Engineer: The target is a flavin reductase like domain-containing protein, with this sequence: MFQSLGAKTFILPTPVFLVGTYDHTGRPNIMTAAWGGICASQPPSIAVSIRKSRWTYNAILERKSFTINIPSRKLAAQSDFAGMHSGRDTDKFTALNLTPVPAEHVDAPGIAECPVIVELTLSHTLELGSHTQFIGEIMDVKVDSACMREDGLPDPALIDPLLFAPLVQEYWAISQFEARAFSAGHALTHSAVLG

The starting nanobody, numbered sequentially along its chain, is: QVQLVESGGGSVQAGGSLRLSCAASGSDFIIFVMGWYRQAPGKQRELVAAITKFGNANYADFVKGRFTISRDNAKNTVYLQMNSLKPEDTAVYYCKALARIGGSYGPAEQYWGQGTQVTVSS

This is the structural model for those sequences.
């Protein structure tokens, strides 16, 4: 038996994105967003939805540039703080003791303490009522070398990304490797009963 | 420092076309965004079109497909092709760039050109 929760913004998990921008005066800012994800493979693109009242909203429109920084679980408190406070009133890099680094390809700061920094140029916007969805084309993905496997691919366990659970308002972390994608399903092909 | 020089303005009859150019010059700079703004007498300066160094363009609603912005990164030049011109398009058109000077690790700075007059007669 299913229980209805109504029309709620509930899926699991959502990412936790720390969105990096320079404001109109050139000050770096951080804003936490959970309404986002990869939205296209070609060109590689990320969508993130941001309220029009946020300082970051105007920064993205003005500079056409932002970063998405993936925090590890150790940054849960910092991520929560950055989502609750306006960059208009608070220098969040200083307040959280985080280090801005200039992006190579876009006019926005990355966060040195995040294991993954994605550099994005604004390609599209979509008005969705309370939020504007920004579509960014990925110009580069930078991963902390300490989070790389010997085969040259990023290691999700070492990245240890922070996750969000809407509605219940909780931060979670990943558990463990489960299975190889595009492979695990082959076991079911061999077990299938043909009718 | 970055210097922007507009060209291609002038007078044209309604329904006609003009192509504006803006060339950026200087040493050791990277331009992230270039764009065009316009200001009619007694009006505030308004965005016309902008384009990123990766080719992503956006337009003001009043353009309605009549103008096309393009960019030649090798020449550090932005173009505005203006078709189906109306008397309401009469204004001074300004080039704007967001650029980072070499050796700088901070945010890009704004640079403006001197403007070029576009006059559309009925």
């Amino acid at each position: 038996m299913f229980q209805s929760l109504g029309a709620k913004t509930f899926i699991l998990p959502t990412p936790v994105f720390l969105v990096g921008t320079y404001d109109h005066t050139g000050r770096p800012n951080i804003m936490t967003a959970a309404w986002g994800g990869i939205c296209a493979s070609q060109p590689p693109s990320i969508a993130v939805s941001i309220r029009k009242s946020r300082w970051t909203y105007n920064a993205i429109l003005e500079r056409k540039s932002f970063t998405i920084n993936i925090p590890s679980r150790k940054l849960a408190a910092q991520s929560d703080f950055a989502g609750m406070h306006s960059g208009r009133d608070t220098d969040k890099f200083t307040a959280l003791n985080l280090t801005p680094v200039p992006a190579e390809h876009v006019d926005a700061p990355g966060i040195a303490e995040c294991p993954v920094i994605v550099e994005l140029t604004l390609s599209h916007t979509l008005e969705l009522g309370s939020h504007t969805q920004f579509i960014g084309e990925i110009m580069d993905v930078k991963v902390d070398s300490a989070c790389m496997r010997e085969d040259g691919l990023p290691d999700p366990a070492l990245i240890d990304p922070l996750l969000f659970a809407p509605l219940v308002q909780e931060y979670w972390a990943i558990s463990q490797f489960e299975a190889r994608a595009f492979s695990a399903g082959h076991a079911l092909t061999h077990s299938a009963v043909l009718g | 420092q970055v210097q922007l020089v507009e060209s291609g303005g002038g007078s044209v009859q309604a329904g006609g076309s003009l192509r504006l150019s803006c060339a950026a010059s200087g040493s050791d700079f990277i331009i992230f965004v270039m764009g065009w703004y316009r200001q009619a007498p007694g009006k505030q300066r308004e965005l016309v079109a902008a384009i990123t160094k990766f080719g992503n363009a956006n337009y003001a609603d009043f353009v309605k497909g009549r103008f096309t912005i393009s960019r030649d990164n090798a020449k550090n030049t932005v173009y505005l092709q203006m078709n189906s011109l109306k008397p309401e398009d009469t204004a001074v058109y300004y080039c704007k760039a967001l650029a980072r000077i070499g050796g700088s690790y901070g945010p890009a700075e704004q640079y403006w050109g001197q403007g070029t007059q576009v006059t559309v007669s009925s």

Analyst: The structures and effects on binding discussed here are computed predictions, presumably reasonable guesses, and none is a measurement.

Engineer: In the binder's CDR2, Asn56 rests against the target's Ser123. What does Asn56Arg do to complex formation?

Analyst: Complex formation is predicted to be strongly disfavoured, and no reliable bound arrangement emerges. A long, positively charged side chain may be hard to fit against this strand of the target, though that is only an inference. The starting design stays.

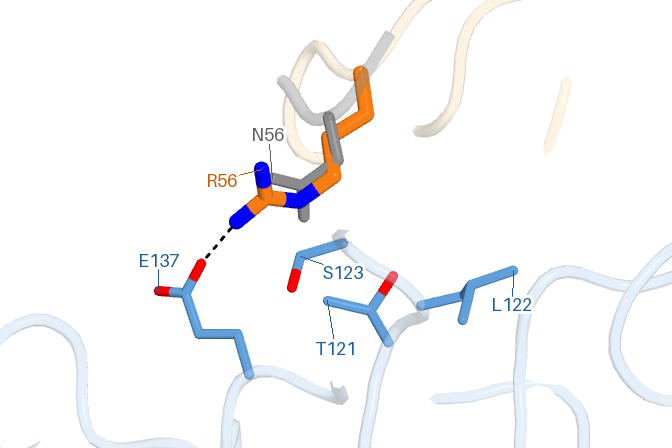
Asn56Arg near the target's Thr121, Leu122, Ser123 and Glu137, with the old side chain in gray, the new one in orange and target residues in blue. In every panel, a dashed line is a polar contact in that particular model; some don't hold up in repeat predictions, and the text doesn't count them.

Engineer: The binder's Ala108, in CDR3, hydrogen-bonds through its backbone to the target's Arg63 and Asp107, and also lies against Asp107. Is Ala108Val harmful or helpful?

Analyst: Very harmful, in the prediction: the mutant has no convincing placement on the target. Backbone hydrogen bonds need a close approach, and valine's branched side chain probably holds the loop too far away.

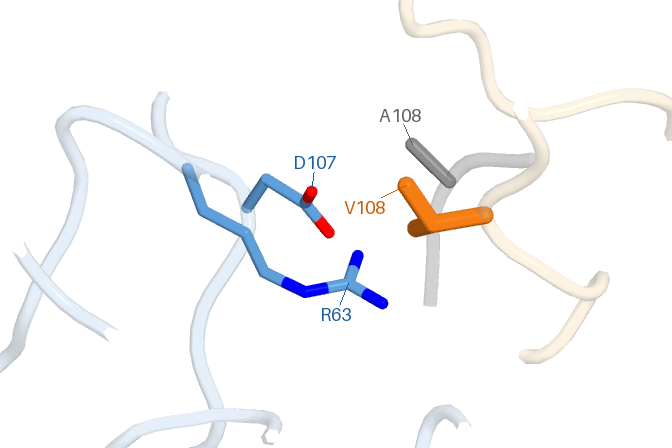
Ala108Val laid onto the earlier design's pose, beside the target's Arg63 and Asp107.

Engineer: Leu98, in the binder's CDR3, only grazes the target's Glu62 and Arg63. How does Leu98Tyr alter recognition?

Analyst: Predicted recognition worsens sharply, leaving no dependable model of the complex. Such light contacts don't explain so large a loss. Leucine's shape may matter for supporting the base of CDR3.

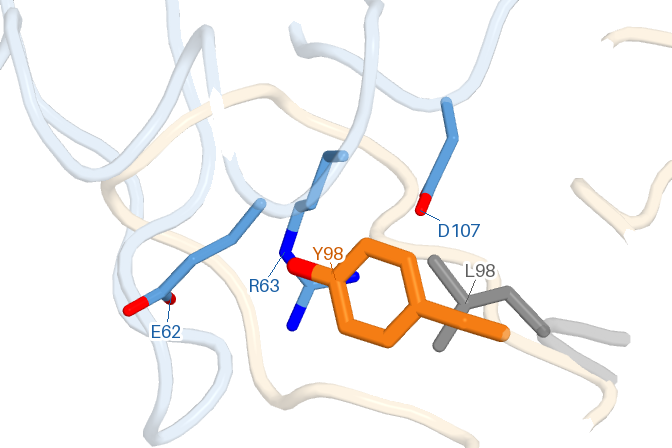
Leu98Tyr overlaid on the earlier pose, with the target's Glu62, Arg63 and Asp107.

Engineer: The binder's Pro107, in CDR3, sits against the target's Tyr22 and Gly26. How would Pro107Ala change the interaction?

Analyst: It is expected to strengthen it. Alanine touches the same Tyr22 and Gly26, so new contacts don't account for the gain. Removing proline's ring may let the backbone settle more comfortably beside the binder's hydrogen-bonding Ala108. This mutant becomes the best design so far, and Pro107Ala is carried forward.

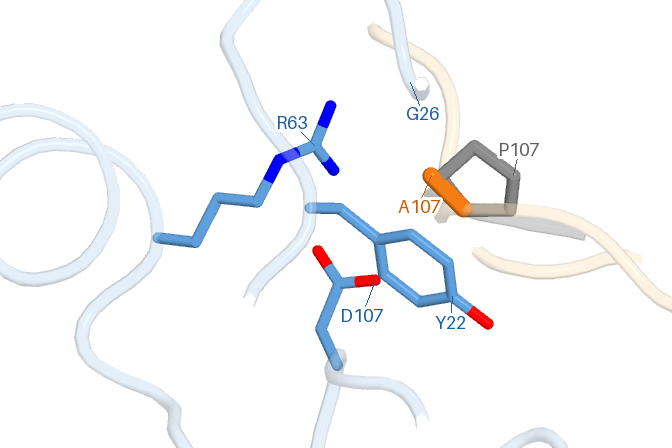
Pro107Ala with the target's Tyr22, Gly26, Arg63 and Asp107.

Engineer: In that design, the binder's Ala108 still makes its backbone hydrogen bonds to the target's Arg63 and Asp107. How would you characterise the impact of Ala108Gly on the bound state?

Analyst: The modelled bound state is destabilised, although glycine keeps the same backbone bonds. Losing the methyl group probably makes the loop more flexible and so costlier to hold in place. Taken with the valine result, this suggests that the position wants a side chain, but a very small one.

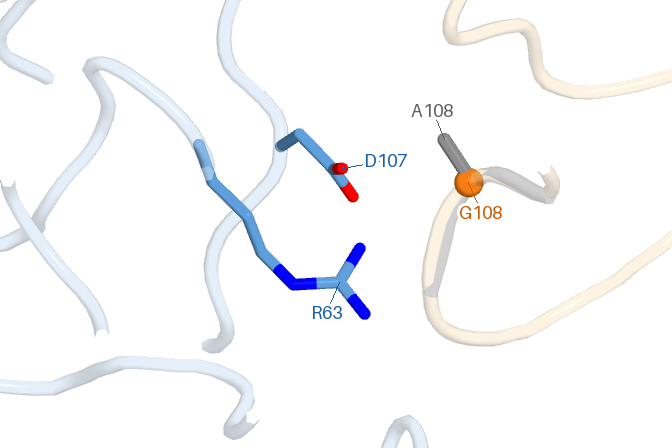
Ala108Gly next to the target's Arg63 and Asp107.

Engineer: The binder's Gly106 just brushes the target's Tyr22, while its Ala107 contacts Tyr22 and Gly26. What is the outlook for complex formation with Gly106Gln/Ala107Val?

Analyst: It is predicted to be heavily disfavoured, with no trustworthy pose. Both edits add bulk where CDR3 meets the target, and the first also removes glycine's freedom to bend. Either could be responsible.

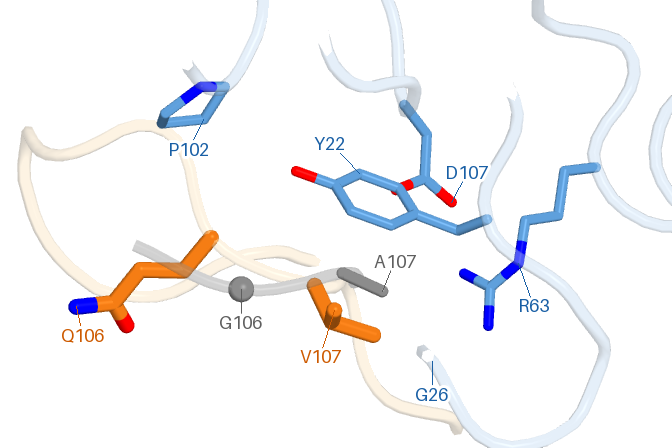
Gly106Gln/Ala107Val placed on the earlier pose, among the target's Tyr22, Gly26, Arg63, Pro102 and Asp107.

Engineer: Does Asn56Asp/Ala108Leu help or harm the complex? The binder's Asn56 touches the target's Ser123, and its Ala108 backbone bonds to the target's Arg63 and Asp107.

Analyst: The prediction is serious harm, and the binder no longer docks convincingly. Leucine may crowd position 108, as valine seems to. Aspartate also brings a charge to position 56, but its effect can't be separated from leucine's.

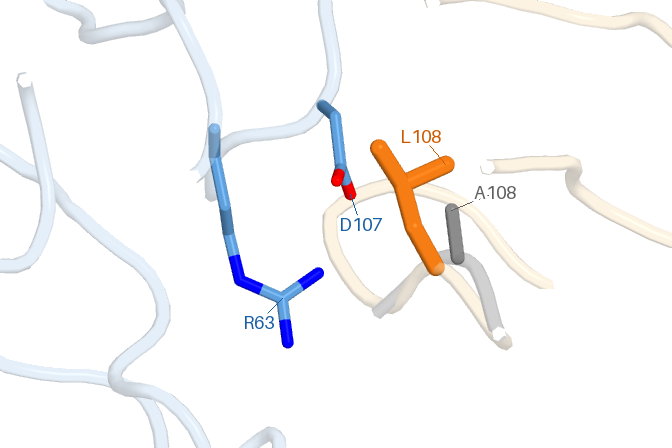
The Ala108Leu edit superimposed on the earlier pose, near the target's Arg63 and Asp107.

Engineer: The binder's Ala107 lies on the target's Tyr22 and Gly26, next to the Ala108 backbone bonds with the target's Arg63 and Asp107. What happens to recognition with Ala107Leu/Ala108Tyr?

Analyst: It is computed to become far worse, with no credible bound structure. Larger hydrophobic side chains can bury more surface, but only if there is room, and this stretch of loop probably lies too close to the target. The blame can't be divided between the edits.

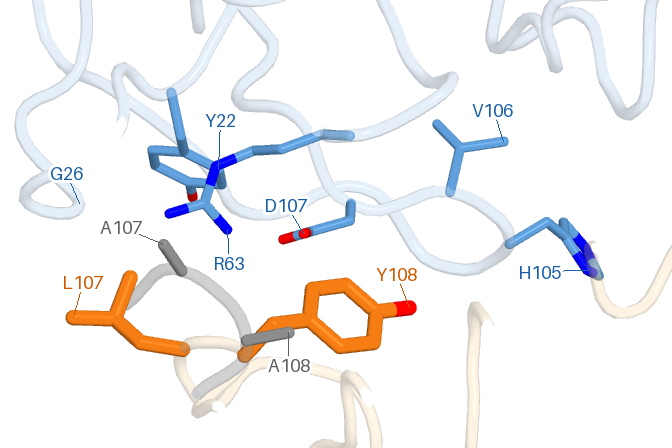
Ala107Leu/Ala108Tyr laid onto the earlier pose, with the target's Tyr22, Gly26, Arg63, His105, Val106 and Asp107.

Engineer: Val33, in the binder's CDR1, lightly touches the target's Arg63 and Lys64. Phe54, in CDR2, nestles against the target's His105, Thr121 and Met139. How would Val33Thr/Phe54Tyr change the interaction?

Analyst: It would weaken it greatly, according to the prediction, and the binder's position becomes uncertain. Each edit introduces a hydroxyl on a nonpolar side chain. Burying a hydroxyl without a hydrogen-bond partner is costly, which might apply at either site.

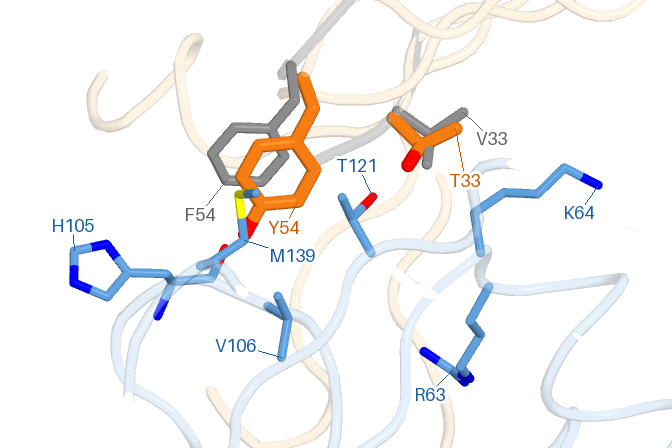
Val33Thr/Phe54Tyr overlaid on the earlier pose, beside the target's Arg63, Lys64, His105, Val106, Thr121 and Met139.

Engineer: What impact does Phe54Arg have on the bound state? It replaces that same binder ring against the target's His105, Thr121 and Met139.

Analyst: The bound state is predicted to be severely destabilised, with no reliable pose left. In this design, the ring may provide packing that CDR2 depends on and that a flexible, charged side chain can't replace unaided.

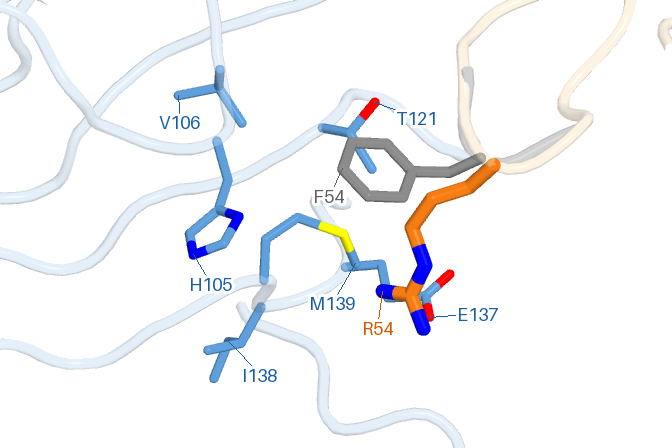
Phe54Arg placed on the earlier pose, near the target's His105, Val106, Thr121, Glu137, Ile138 and Met139.

Engineer: Lys53, in the binder's CDR2, leans on the target's His105 and hydrogen-bonds to its backbone. What do you expect of Lys53Arg for complex formation?

Analyst: It is predicted to leave complex formation about the same. Arginine keeps the bond to the His105 backbone, though not the packing. Both side chains are long, positive hydrogen-bond donors, which probably makes them interchangeable here. The best design so far keeps its lysine.

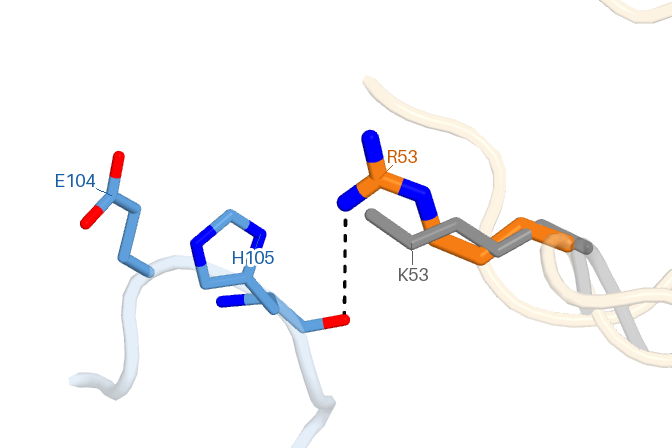
Lys53Arg beside the target's Glu104 and His105.

Engineer: Take the binder's Lys53, with that bond to the target's His105, and its Ala108, bonded to the target's Arg63 and Asp107. Is Lys53Glu/Ala108Gln helpful or harmful?

Analyst: Markedly harmful, as modelled, with no well-defined complex. Glutamate can't donate lysine's hydrogen bond, and it puts a negative charge near the target's Glu104. Glutamine enlarges a position that seems short of space. Either edit might be enough to cause the loss.

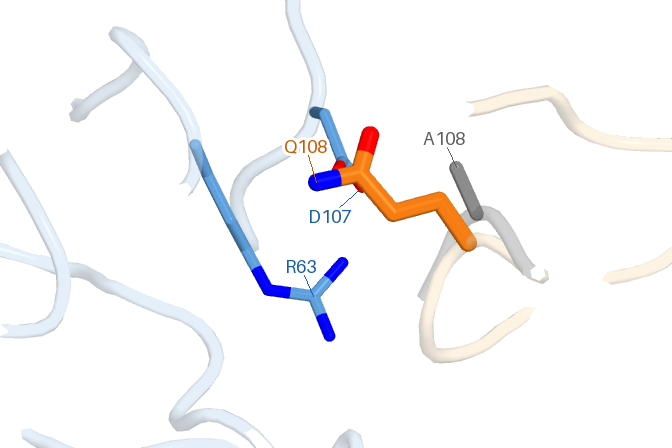
The Ala108Gln edit superimposed on the earlier pose, with the target's Arg63 and Asp107.

Engineer: The binder's Leu98 now has only a faint contact with the target's Arg63. How does Leu98Ile affect recognition?

Analyst: Recognition is predicted to deteriorate badly, and no convincing pose remains. Isoleucine is the same size as leucine, so bulk can't explain it, and neither do the contacts. Branching closer to the backbone may disturb the way CDR3 is supported.

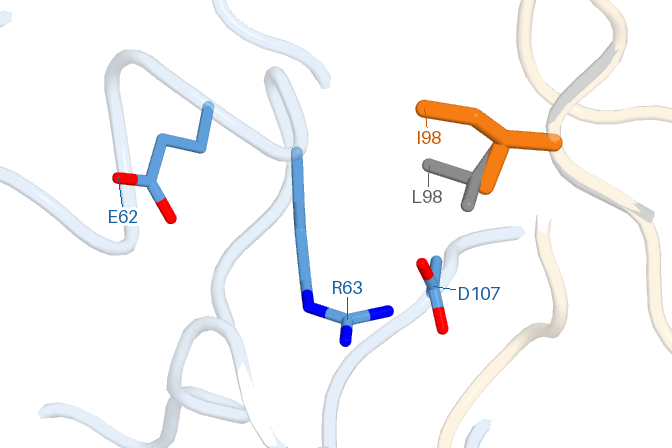
Leu98Ile laid onto the earlier pose, near the target's Glu62, Arg63 and Asp107.

Engineer: The binder's Phe54 contacts the target's His105, Thr121 and Met139, and its Asn56 contacts the target's Ser123. How would Phe54Arg/Asn56Phe change the interaction?

Analyst: It is predicted to strengthen it. Arg54 still lies along the target's Thr121 and Met139, gives up His105 and forms a salt bridge with Glu137. Phe56 spreads across the target's Lys64, Leu122 and Ser123. Elsewhere, the binder's Asn58 gains a hydrogen bond to Lys64 and its Ala108 packs against the target's Asp107 again, while its Lys53 loses the bond to the His105 backbone.

Phe54Arg alone is predicted to be very damaging, so its value depends on its neighbour. The new ring probably gives CDR2 another anchor and lets arginine reach its acidic partner. There is no mutant with only Asn56Phe to show what that edit does by itself. Both edits join the best design so far.

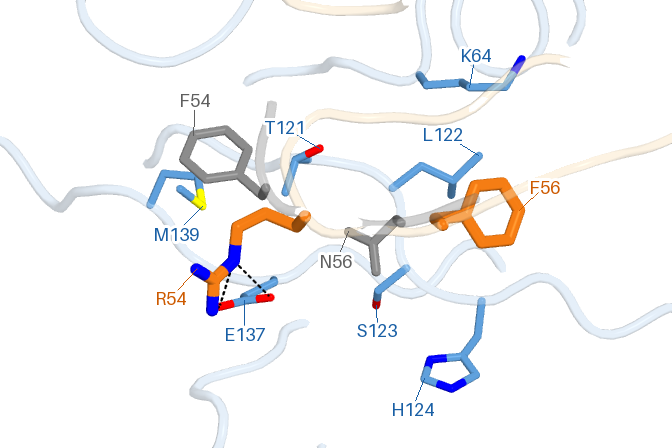
Phe54Arg/Asn56Phe with the target's Lys64, Thr121, Leu122, Ser123, His124, Glu137 and Met139.

Engineer: Tyr105, in the binder's CDR3, rests on the target's Pro102. How would you describe the effect of Tyr105Gly on the bound state?

Analyst: The computed bound state is greatly destabilised, and the binder has no clear placement. Aromatic rings pack well against proline. Glycine removes that surface and loosens the loop, and both effects probably contribute.

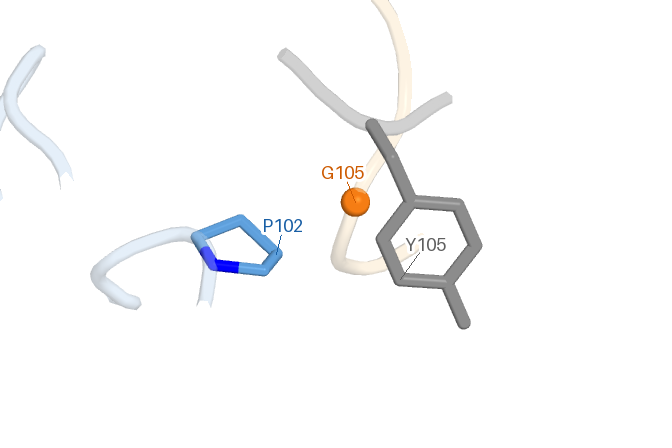
Tyr105Gly overlaid on the earlier pose, next to the target's Pro102.

Engineer: In the best design so far, the binder's Leu98 packs against the target's Arg63. What does Leu98Pro mean for complex formation?

Analyst: It is predicted to be strongly disfavoured, with no dependable docking. Proline restricts the backbone and removes its amide hydrogen. Since tyrosine and isoleucine also fare badly, the likely common cause is that the base of CDR3 needs leucine's particular shape.

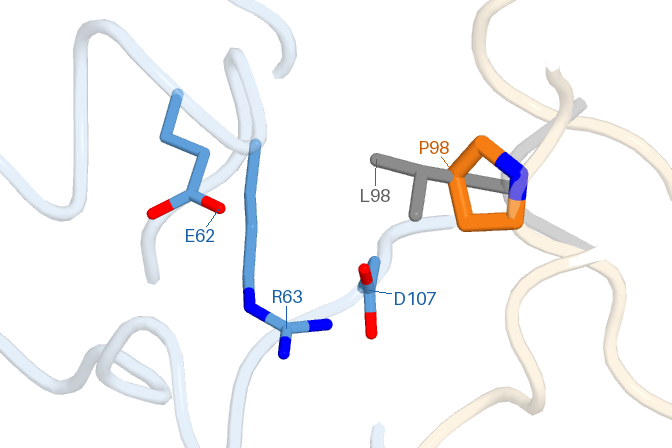
Leu98Pro placed on the earlier pose, with the target's Glu62, Arg63 and Asp107.

Engineer: The binder's Phe56 covers the target's Lys64, Leu122 and Ser123, and its Ala107 meets the target's Tyr22 and Gly26. Does Phe56Leu/Ala107Leu harm or help?

Analyst: It is expected to do great harm, leaving no credible pose. Leucine lacks the broad, flat face of the ring at position 56 and may be too large at position 107. This mutant can't tell those explanations apart.

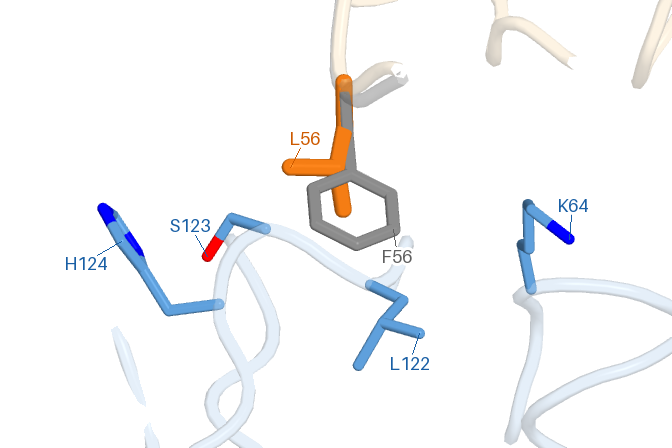
The Phe56Leu edit superimposed on the earlier pose, against the target's Lys64, Leu122, Ser123 and His124.

Engineer: Which design comes out best overall?

Analyst: The one carrying Phe54Arg/Asn56Phe/Pro107Ala. It is predicted to be far better than the starting nanobody, although its modelled interface is only moderately certain. Its sequence is: QVQLVESGGGSVQAGGSLRLSCAASGSDFIIFVMGWYRQAPGKQRELVAAITKRGFANYADFVKGRFTISRDNAKNTVYLQMNSLKPEDTAVYYCKALARIGGSYGAAEQYWGQGTQVTVSS

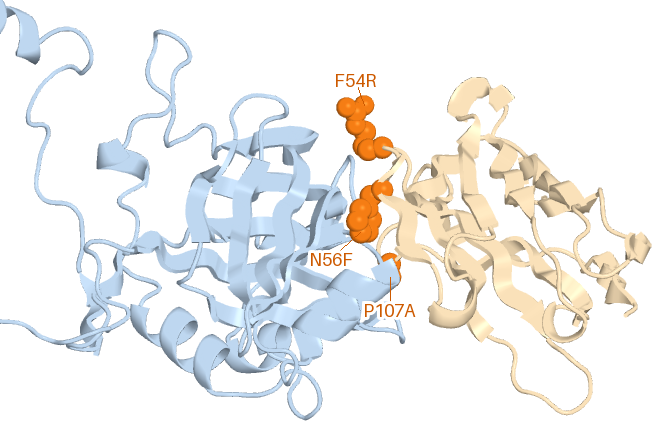
The whole final complex, with the target in pale blue, the binder in pale orange and the side chains that differ from the start as orange spheres.

Engineer: So what does this target want from a binder?

Analyst: In CDR2, the predictions favour an aromatic ring at position 56, over the target's Lys64, Leu122 and Ser123, paired with arginine at position 54, reaching the target's Glu137. The binder's Val33, Thr52 and Asn58 also gather around Lys64. Its Phe32 lies on the target's His105, Val106 and Asp107, and its Arg100 bonds to the backbone of the target's Ala103 and Glu104, though no mutant probes either residue.

In CDR3, they favour leucine at position 98, tyrosine at 105 against the target's Pro102, and alanine at both 107 and 108. Those small side chains appear to let the loop lie on the target's Tyr22 and Gly26 while its backbone bonds to the target's Arg63 and Asp107.

They argue against replacing the binder's Leu98, stripping the ring from its Tyr105, or putting either glycine or anything larger than alanine at position 108. Bulk at 107 is also suspect, though it appears only alongside other edits. Arginine is disfavoured at position 56, and it suits position 54 only with the neighbouring phenylalanine in place.